An arginine on a loop marks one edge of this site, a charged landmark beside a mostly nonpolar stretch of strands and helix. It belongs to a GNAT acetyltransferase, a toxin component from Bifidobacteriaceae, and the sequence here may be just one domain of that protein.

Target: MNEFLPPRRLEENDDIAGFESGLPVVDDWLHNRGLRAQRNGTAVVYASWEKNGPLAGFYTLGAYSVSRDEISGGWMRRNAPKRVPVILLGMLGVDIRYQRSGIGKHLLRDAILRASSAASVIGAKALIVEPAGGSDPFYRKYGFQEIPGTGYLYVKLER

Starting minibinder, 64 residues: SDEETKRAIRFLIDLADARSKKNRETIIEWVETALKEIKDKKDPEIVKLRKELKKKLKEYKASQ

A model of the two together, with the target as the first chain:
Amino acid sequence: MNEFLPPRRLEENDDIAGFESGLPVVDDWLHNRGLRAQRNGTAVVYASWEKNGPLAGFYTLGAYSVSRDEISGGWMRRNAPKRVPVILLGMLGVDIRYQRSGIGKHLLRDAILRASSAASVIGAKALIVEPAGGSDPFYRKYGFQEIPGTGYLYVKLER
Amino acid sequence: SDEETKRAIRFLIDLADARSKKNRETIIEWVETALKEIKDKKDPEIVKLRKELKKKLKEYKASQ
């Protein structure tokens, strides 16, 4: 039985070299760009380890905005400013050894919790993601819906 | 709840600490909104986090 620690901010000394999701774009990003992106503010990396084991998975969150003009309708466009402030789930990766162990759900739950907590004190309208590598069904399973006219999926953060 | 607030402020500290030039206006607005929303909170940890967030905002505004 795998036990995964709560996701935490990636640190400079963390051992990430062995992480392999099987998707080159994800692996290359984490290995070569993740800490730099965090240092430069384009994303915050949250990572989860197997207890007493290696890095199991990670996700990123960042500030973002969607142009109202790109949204063709629906809740997201209703009463929206020209640029709709959102939190972006930029990436979510799971090591191939853990892909059938529930870690993806663990990461997504943590991302939603963190984003919804932020929304209690700021004006972010939604948590959004642009699905890649056939991941659309995963996000839809957990309540994400399409933003009409865009390639993004979202869950509401406003109440 | 105070736990939600702490989680939110820690996330905002992370965003501000990175001093991103992309999305700078949004991050500054979010941080300023949060500081206003939490100004009367008395939980000792929230008071500490508020001070840290104010410091990060000041540094962020001073950066290019």

All the complexes are computer models, and every binding outcome is a prediction drawn from them, with nothing measured.

The binder's first helix runs from that arginine, target R9, to the target helix bearing S117. A loop then passes target G41, and the second helix lies over target A63, P85 and V121. Each mutant is built on the best design so far, the current lead, and compared with it.

## R7F+D14Q+E37R

For binding to the target, R7F+D14Q+E37R is predicted to be detrimental. In the first helix, binder R7 packs against target L113, R114 and S117 and hydrogen-bonds to S117, while D14 forms a salt bridge with target R9. E37, in the second helix, only grazes target V121. The mutant cannot be placed reliably. Phenylalanine cannot make the hydrogen bond, nor glutamine the salt bridge, but with three simultaneous mutations we cannot assign blame.

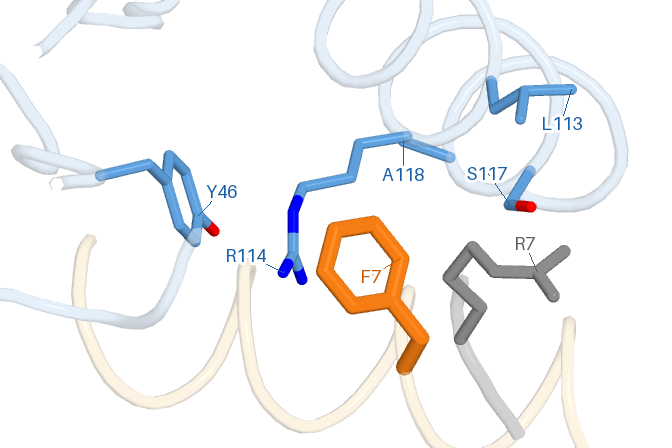
R7F near target L113, R114 and S117, with the old side chain gray, the new one orange and target residues blue. Dashes in these pictures mark polar contacts in a single prediction; the text goes by what most predictions agree on, which may be fewer bonds.

## I27G

With I27G, the predicted binding is worse. Binder I27, in the second helix, rests on target A63, and the glycine version has no dependable docking position. Glycine removes that nonpolar contact and tends to loosen helices, so either effect could be responsible.

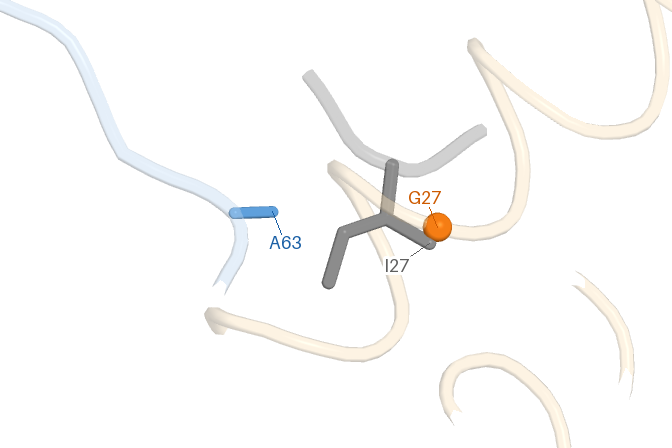
I27G beside target A63.

## D14K

Against the current lead, D14K is computed to be far weaker. Besides pairing with target R9, binder D14 hydrogen-bonds to target Y46 and packs on V44. Lysine yields no trustworthy complex, plausibly because it puts a positive charge next to the arginine. The earlier glutamine also lacked the negative charge, consistent with a preference for an acid here.

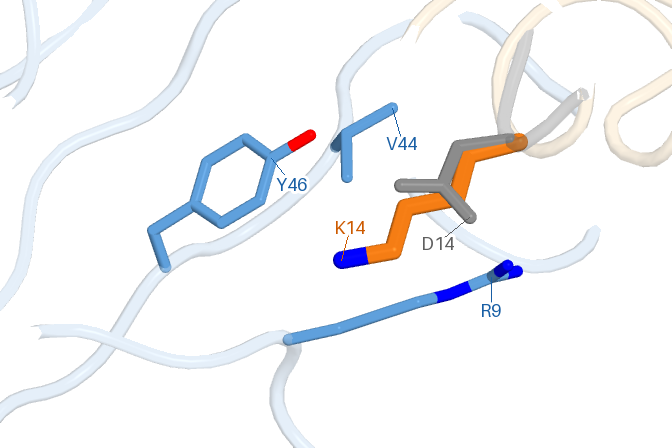
D14K laid onto the earlier design's pose, near target R9, V44 and Y46.

## A18M+S20P+N23M

What A18M+S20P+N23M produces in the model is much tighter binding. At the end of the first helix, binder A18 touches only target G41, whereas methionine also reaches A43 and V44. In the loop, proline keeps the contact that S20 makes with G41. M23 gives up asparagine's hydrogen bond to the backbone of target A63, but extends its packing from A63 to Y64 and S65. Binder W30 loses contact with target V86.

The flexible methionines probably bury more surface, and proline may stiffen the loop, though none of the three is tested alone. All are carried forward into the new lead.

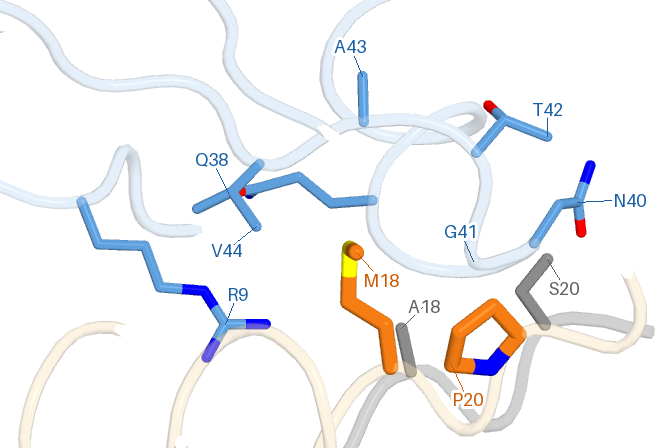
A18M and S20P with target residues including G41, A43 and V44.

## L12A

L12A is predicted to be severely detrimental. Binder L12, on the first helix, packs against I122 in a target loop, and with alanine the binder's placement becomes uncertain. A methyl group is presumably too short to maintain this hydrophobic contact.

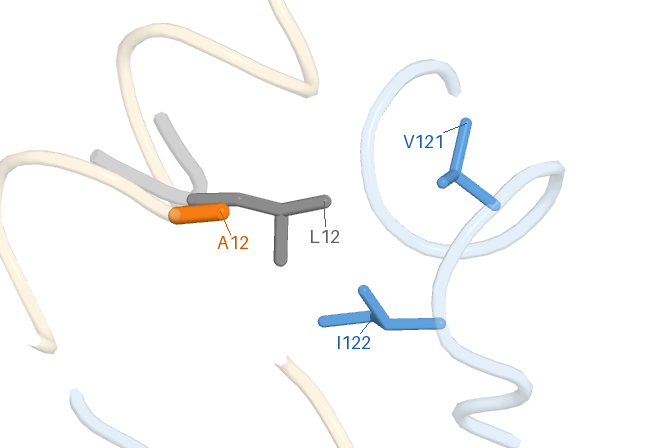
L12A near target V121 and I122.

## W30N

The W30N mutant is expected to bind far worse. From the second helix, binder W30 spreads across target A63, P85, I87, I122 and A124. No convincing complex emerges with asparagine. A small polar amide seems a poor substitute for a broad indole ring on so nonpolar a patch.

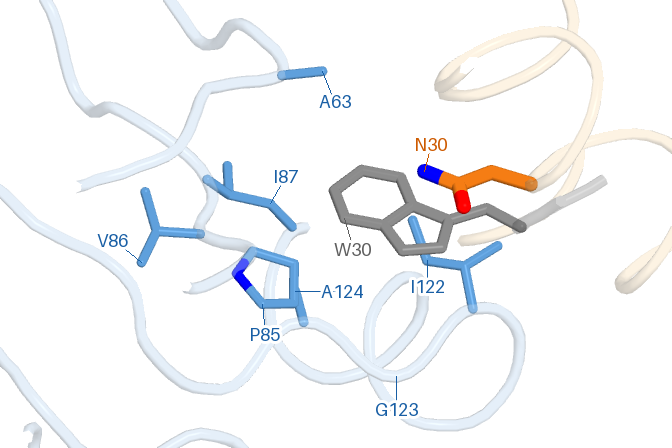
W30N among target residues including A63, P85, I87, I122 and A124.

## R7M

Compared with the current lead, R7M is weaker in the prediction. Methionine preserves the packing of binder R7 against target L113 and R114, but loses both the contact and the hydrogen bond with S117. Binder E4 also comes away from S117, while A8 picks up target A118. Methionine can imitate arginine's aliphatic stem, so the missing polar tip is the likely problem.

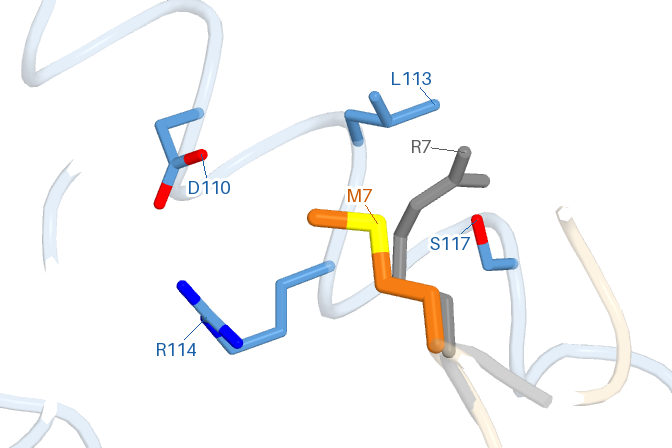
R7M beside target L113, R114 and S117.

## L15E

L15E gives much weaker predicted binding. Binder L15, in the first helix, only brushes target V44, G62 and A63, and the glutamate mutant finds no reliable fit. Such light contacts do not explain a loss this large. One possibility is that a carboxylate is costly to bury in these uncharged surroundings; another is that leucine supports the binder's own fold.

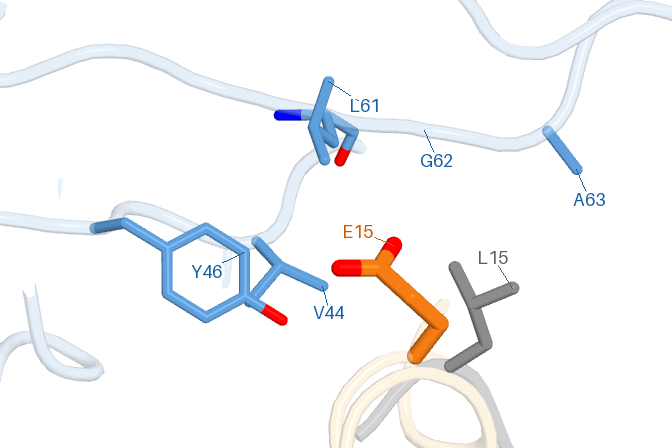
L15E laid onto the earlier design's pose, near target V44, G62 and A63.

## F11D

For modelled binding, F11D is highly detrimental. The ring of binder F11 projects from the first helix to meet target Y46, L61, I87, R114 and A118. With aspartate, the docking is unresolved. Although R114 might look like a partner for an acid, the pocket is largely hydrophobic, and aspartate probably leaves it unfilled while paying to shed its water.

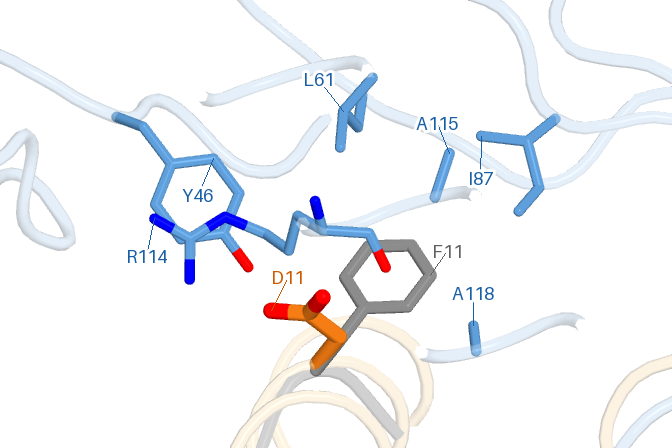
F11D laid onto the earlier design's pose, among target Y46, L61, I87, R114 and A118.

## P20Y

With P20Y, the binder is predicted to hold the target far less well. Binder P20 lies in the loop against target G41, and tyrosine gives no credible arrangement of the two chains. Both serine and proline can sit here, which suggests that the close approach to glycine leaves little room for a large ring. Losing proline's backbone restraint may add to the cost.

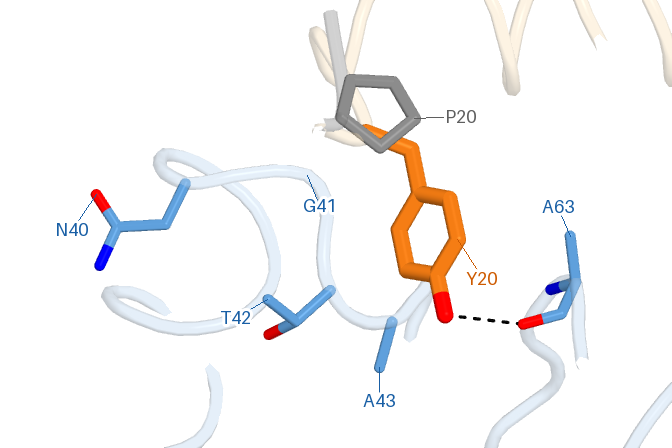
P20Y near target N40, G41, T42 and A43.

## W30A

Set against the current lead, W30A is computed to be much weaker. Alanine strips away the binder's indole, which covers target A63, P85, I87, I122 and A124, and again the complex cannot be modelled with assurance. Since alanine is nonpolar and favors helices, the asparagine result is unlikely to reflect polarity alone. Both mutants point to a need for bulk.

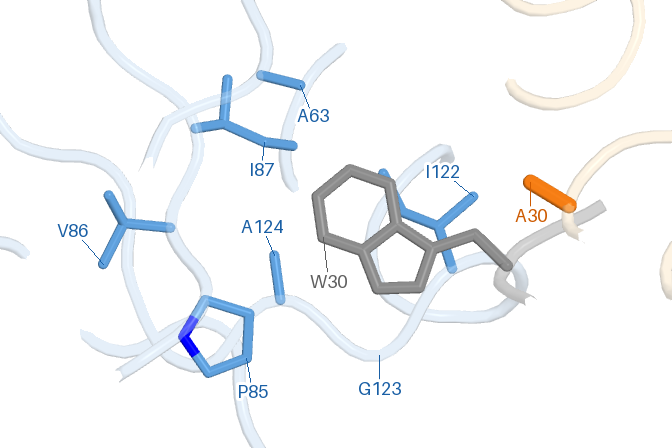
W30A facing target residues including A63, P85, I87, I122 and A124.

## A8F

A8F leads to a steep drop in predicted binding. Binder A8 packs against target S117 where the first helix meets the target's helix. The phenylalanine mutant has no well-defined position, probably because its ring cannot fit between helices this close together.

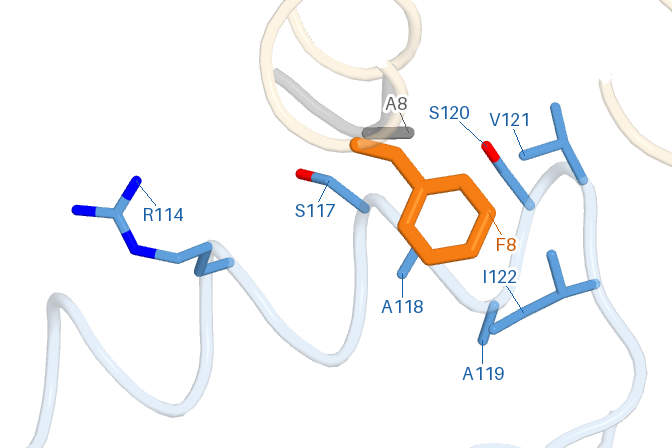
A8F laid onto the earlier design's pose, near target S117, A118 and V121.

## I38V

As far as predicted binding goes, I38V is neutral. Binder I38, in the second helix, skims target V121, and valine does the same. One carbon fewer seems to matter little at the rim of the interface. The current lead keeps its isoleucine.

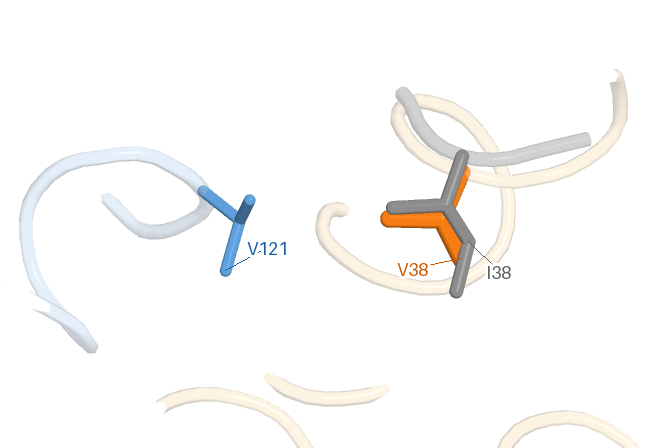
I38V beside target V121.

## T26L

The T26L mutant is expected to bind better. Binder T26, early in the second helix, hardly reaches target P85, whereas leucine packs against it. Binder W30 regains target V86, although M23 loses S65. The longer side chain probably helps by closing the gap to the proline ring, and leucine also suits a helix better than threonine. This mutant becomes the current lead.

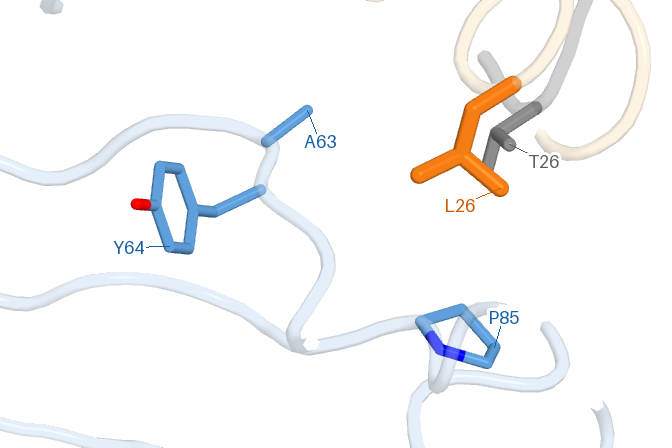
T26L near target A63, Y64 and P85.

## A8P

Relative to the current lead, A8P is far weaker by prediction. Alanine's contact with target S117 gives way to a complex too uncertain to interpret. Proline is small, but it lacks a backbone amide hydrogen and is likely to kink the binder's first helix. Together with the phenylalanine result, this suggests that position 8 needs a residue both compact and comfortable in a helix.

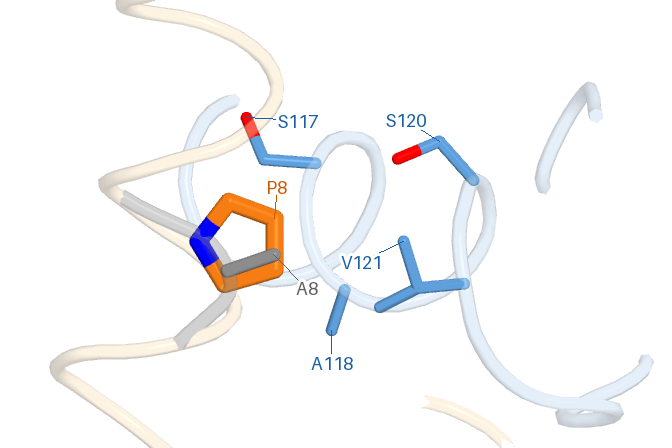
A8P laid onto the earlier design's pose, near target S117, A118, S120 and V121.

## L26Q

What L26Q brings is tighter predicted binding. Glutamine keeps the packing of binder L26 on target P85 and adds a hydrogen bond to the backbone of target Y64. Binder W30 also gains contact with P85 in this comparison. Leucine's advantage over threonine therefore seems to owe more to reach than to hydrophobicity, and glutamine combines that reach with an amide that can engage the strand. Q26 is carried forward.

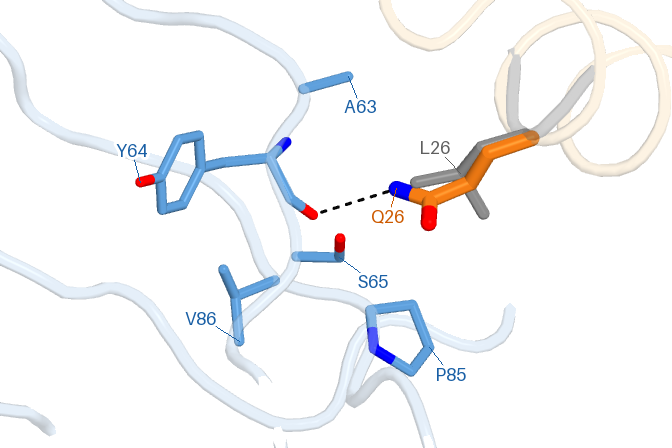
L26Q with target A63, Y64, S65 and P85.

## R7L

R7L is detrimental to computed binding. In the current lead, binder R7 packs on target L113 and S117 and hydrogen-bonds to S117. Leucine touches both, and R114 as well, but cannot form the hydrogen bond, and binder E4 loses target S117 and S120. As with methionine, nonpolar packing apparently fails to replace the polar tip, which may help seat this end of the helix. The arginine stays.

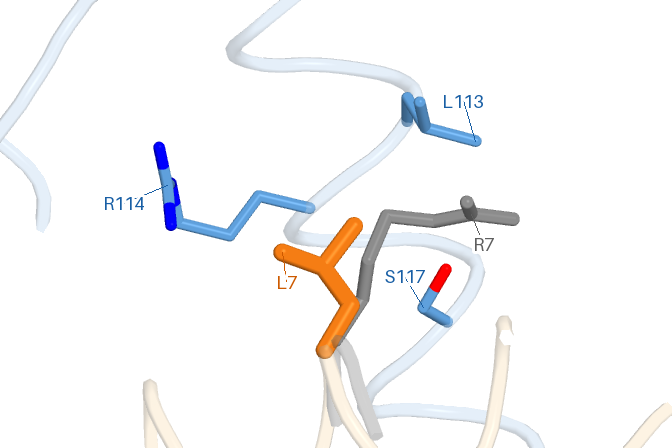
R7L beside target L113, R114 and S117.

## What the target wants

The best design overall is the L26Q mutant, which differs from the start by A18M+S20P+N23M+T26Q. It has a confidently modelled interface and is predicted to bind far better than the starting design.

Final sequence: SDEETKRAIRFLIDLADMRPKKMREQIIEWVETALKEIKDKKDPEIVKLRKELKKKLKEYKASQ

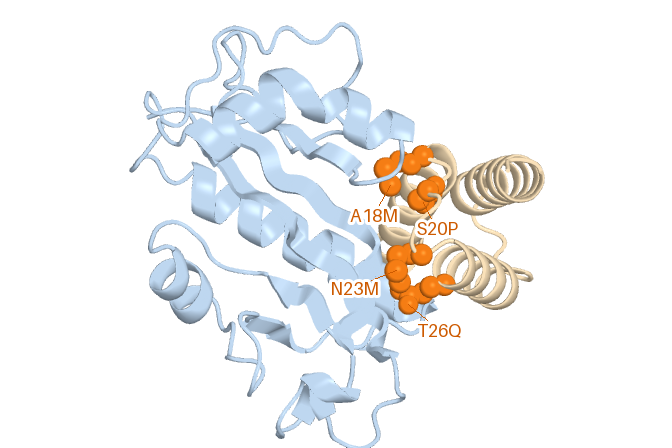
The whole final complex, with the target pale blue, the binder pale orange and the side chains that differ from the start as orange spheres.

The predictions favor a hydrophobic center built on two large binder aromatics: F11 in the pocket lined by target Y46, L61 and I87, and W30 across target A63, P85, I87 and I122. Around them, they favor keeping the aliphatic side chains of binder L12, L15 and I27.

At the edges, the models prefer specific polar partners: an acid at binder position 14 for target R9 and Y46, arginine at 7 for target S117, and glutamine at 26 to reach target P85 and the Y64 backbone. Binder M18, P20 and M23 are favored as a set, covering the target around G41 to V44 and A63 to S65. Binder position 8 appears to need something small and helix-friendly, while 38 accepts either isoleucine or valine.

The changes to avoid, on these predictions, are shrinking binder residues 12, 27 or 30, putting an acid at 11 or 15, reversing the charge at 14, making 7 purely nonpolar, placing a large ring at 8 or 20, and introducing proline at 8.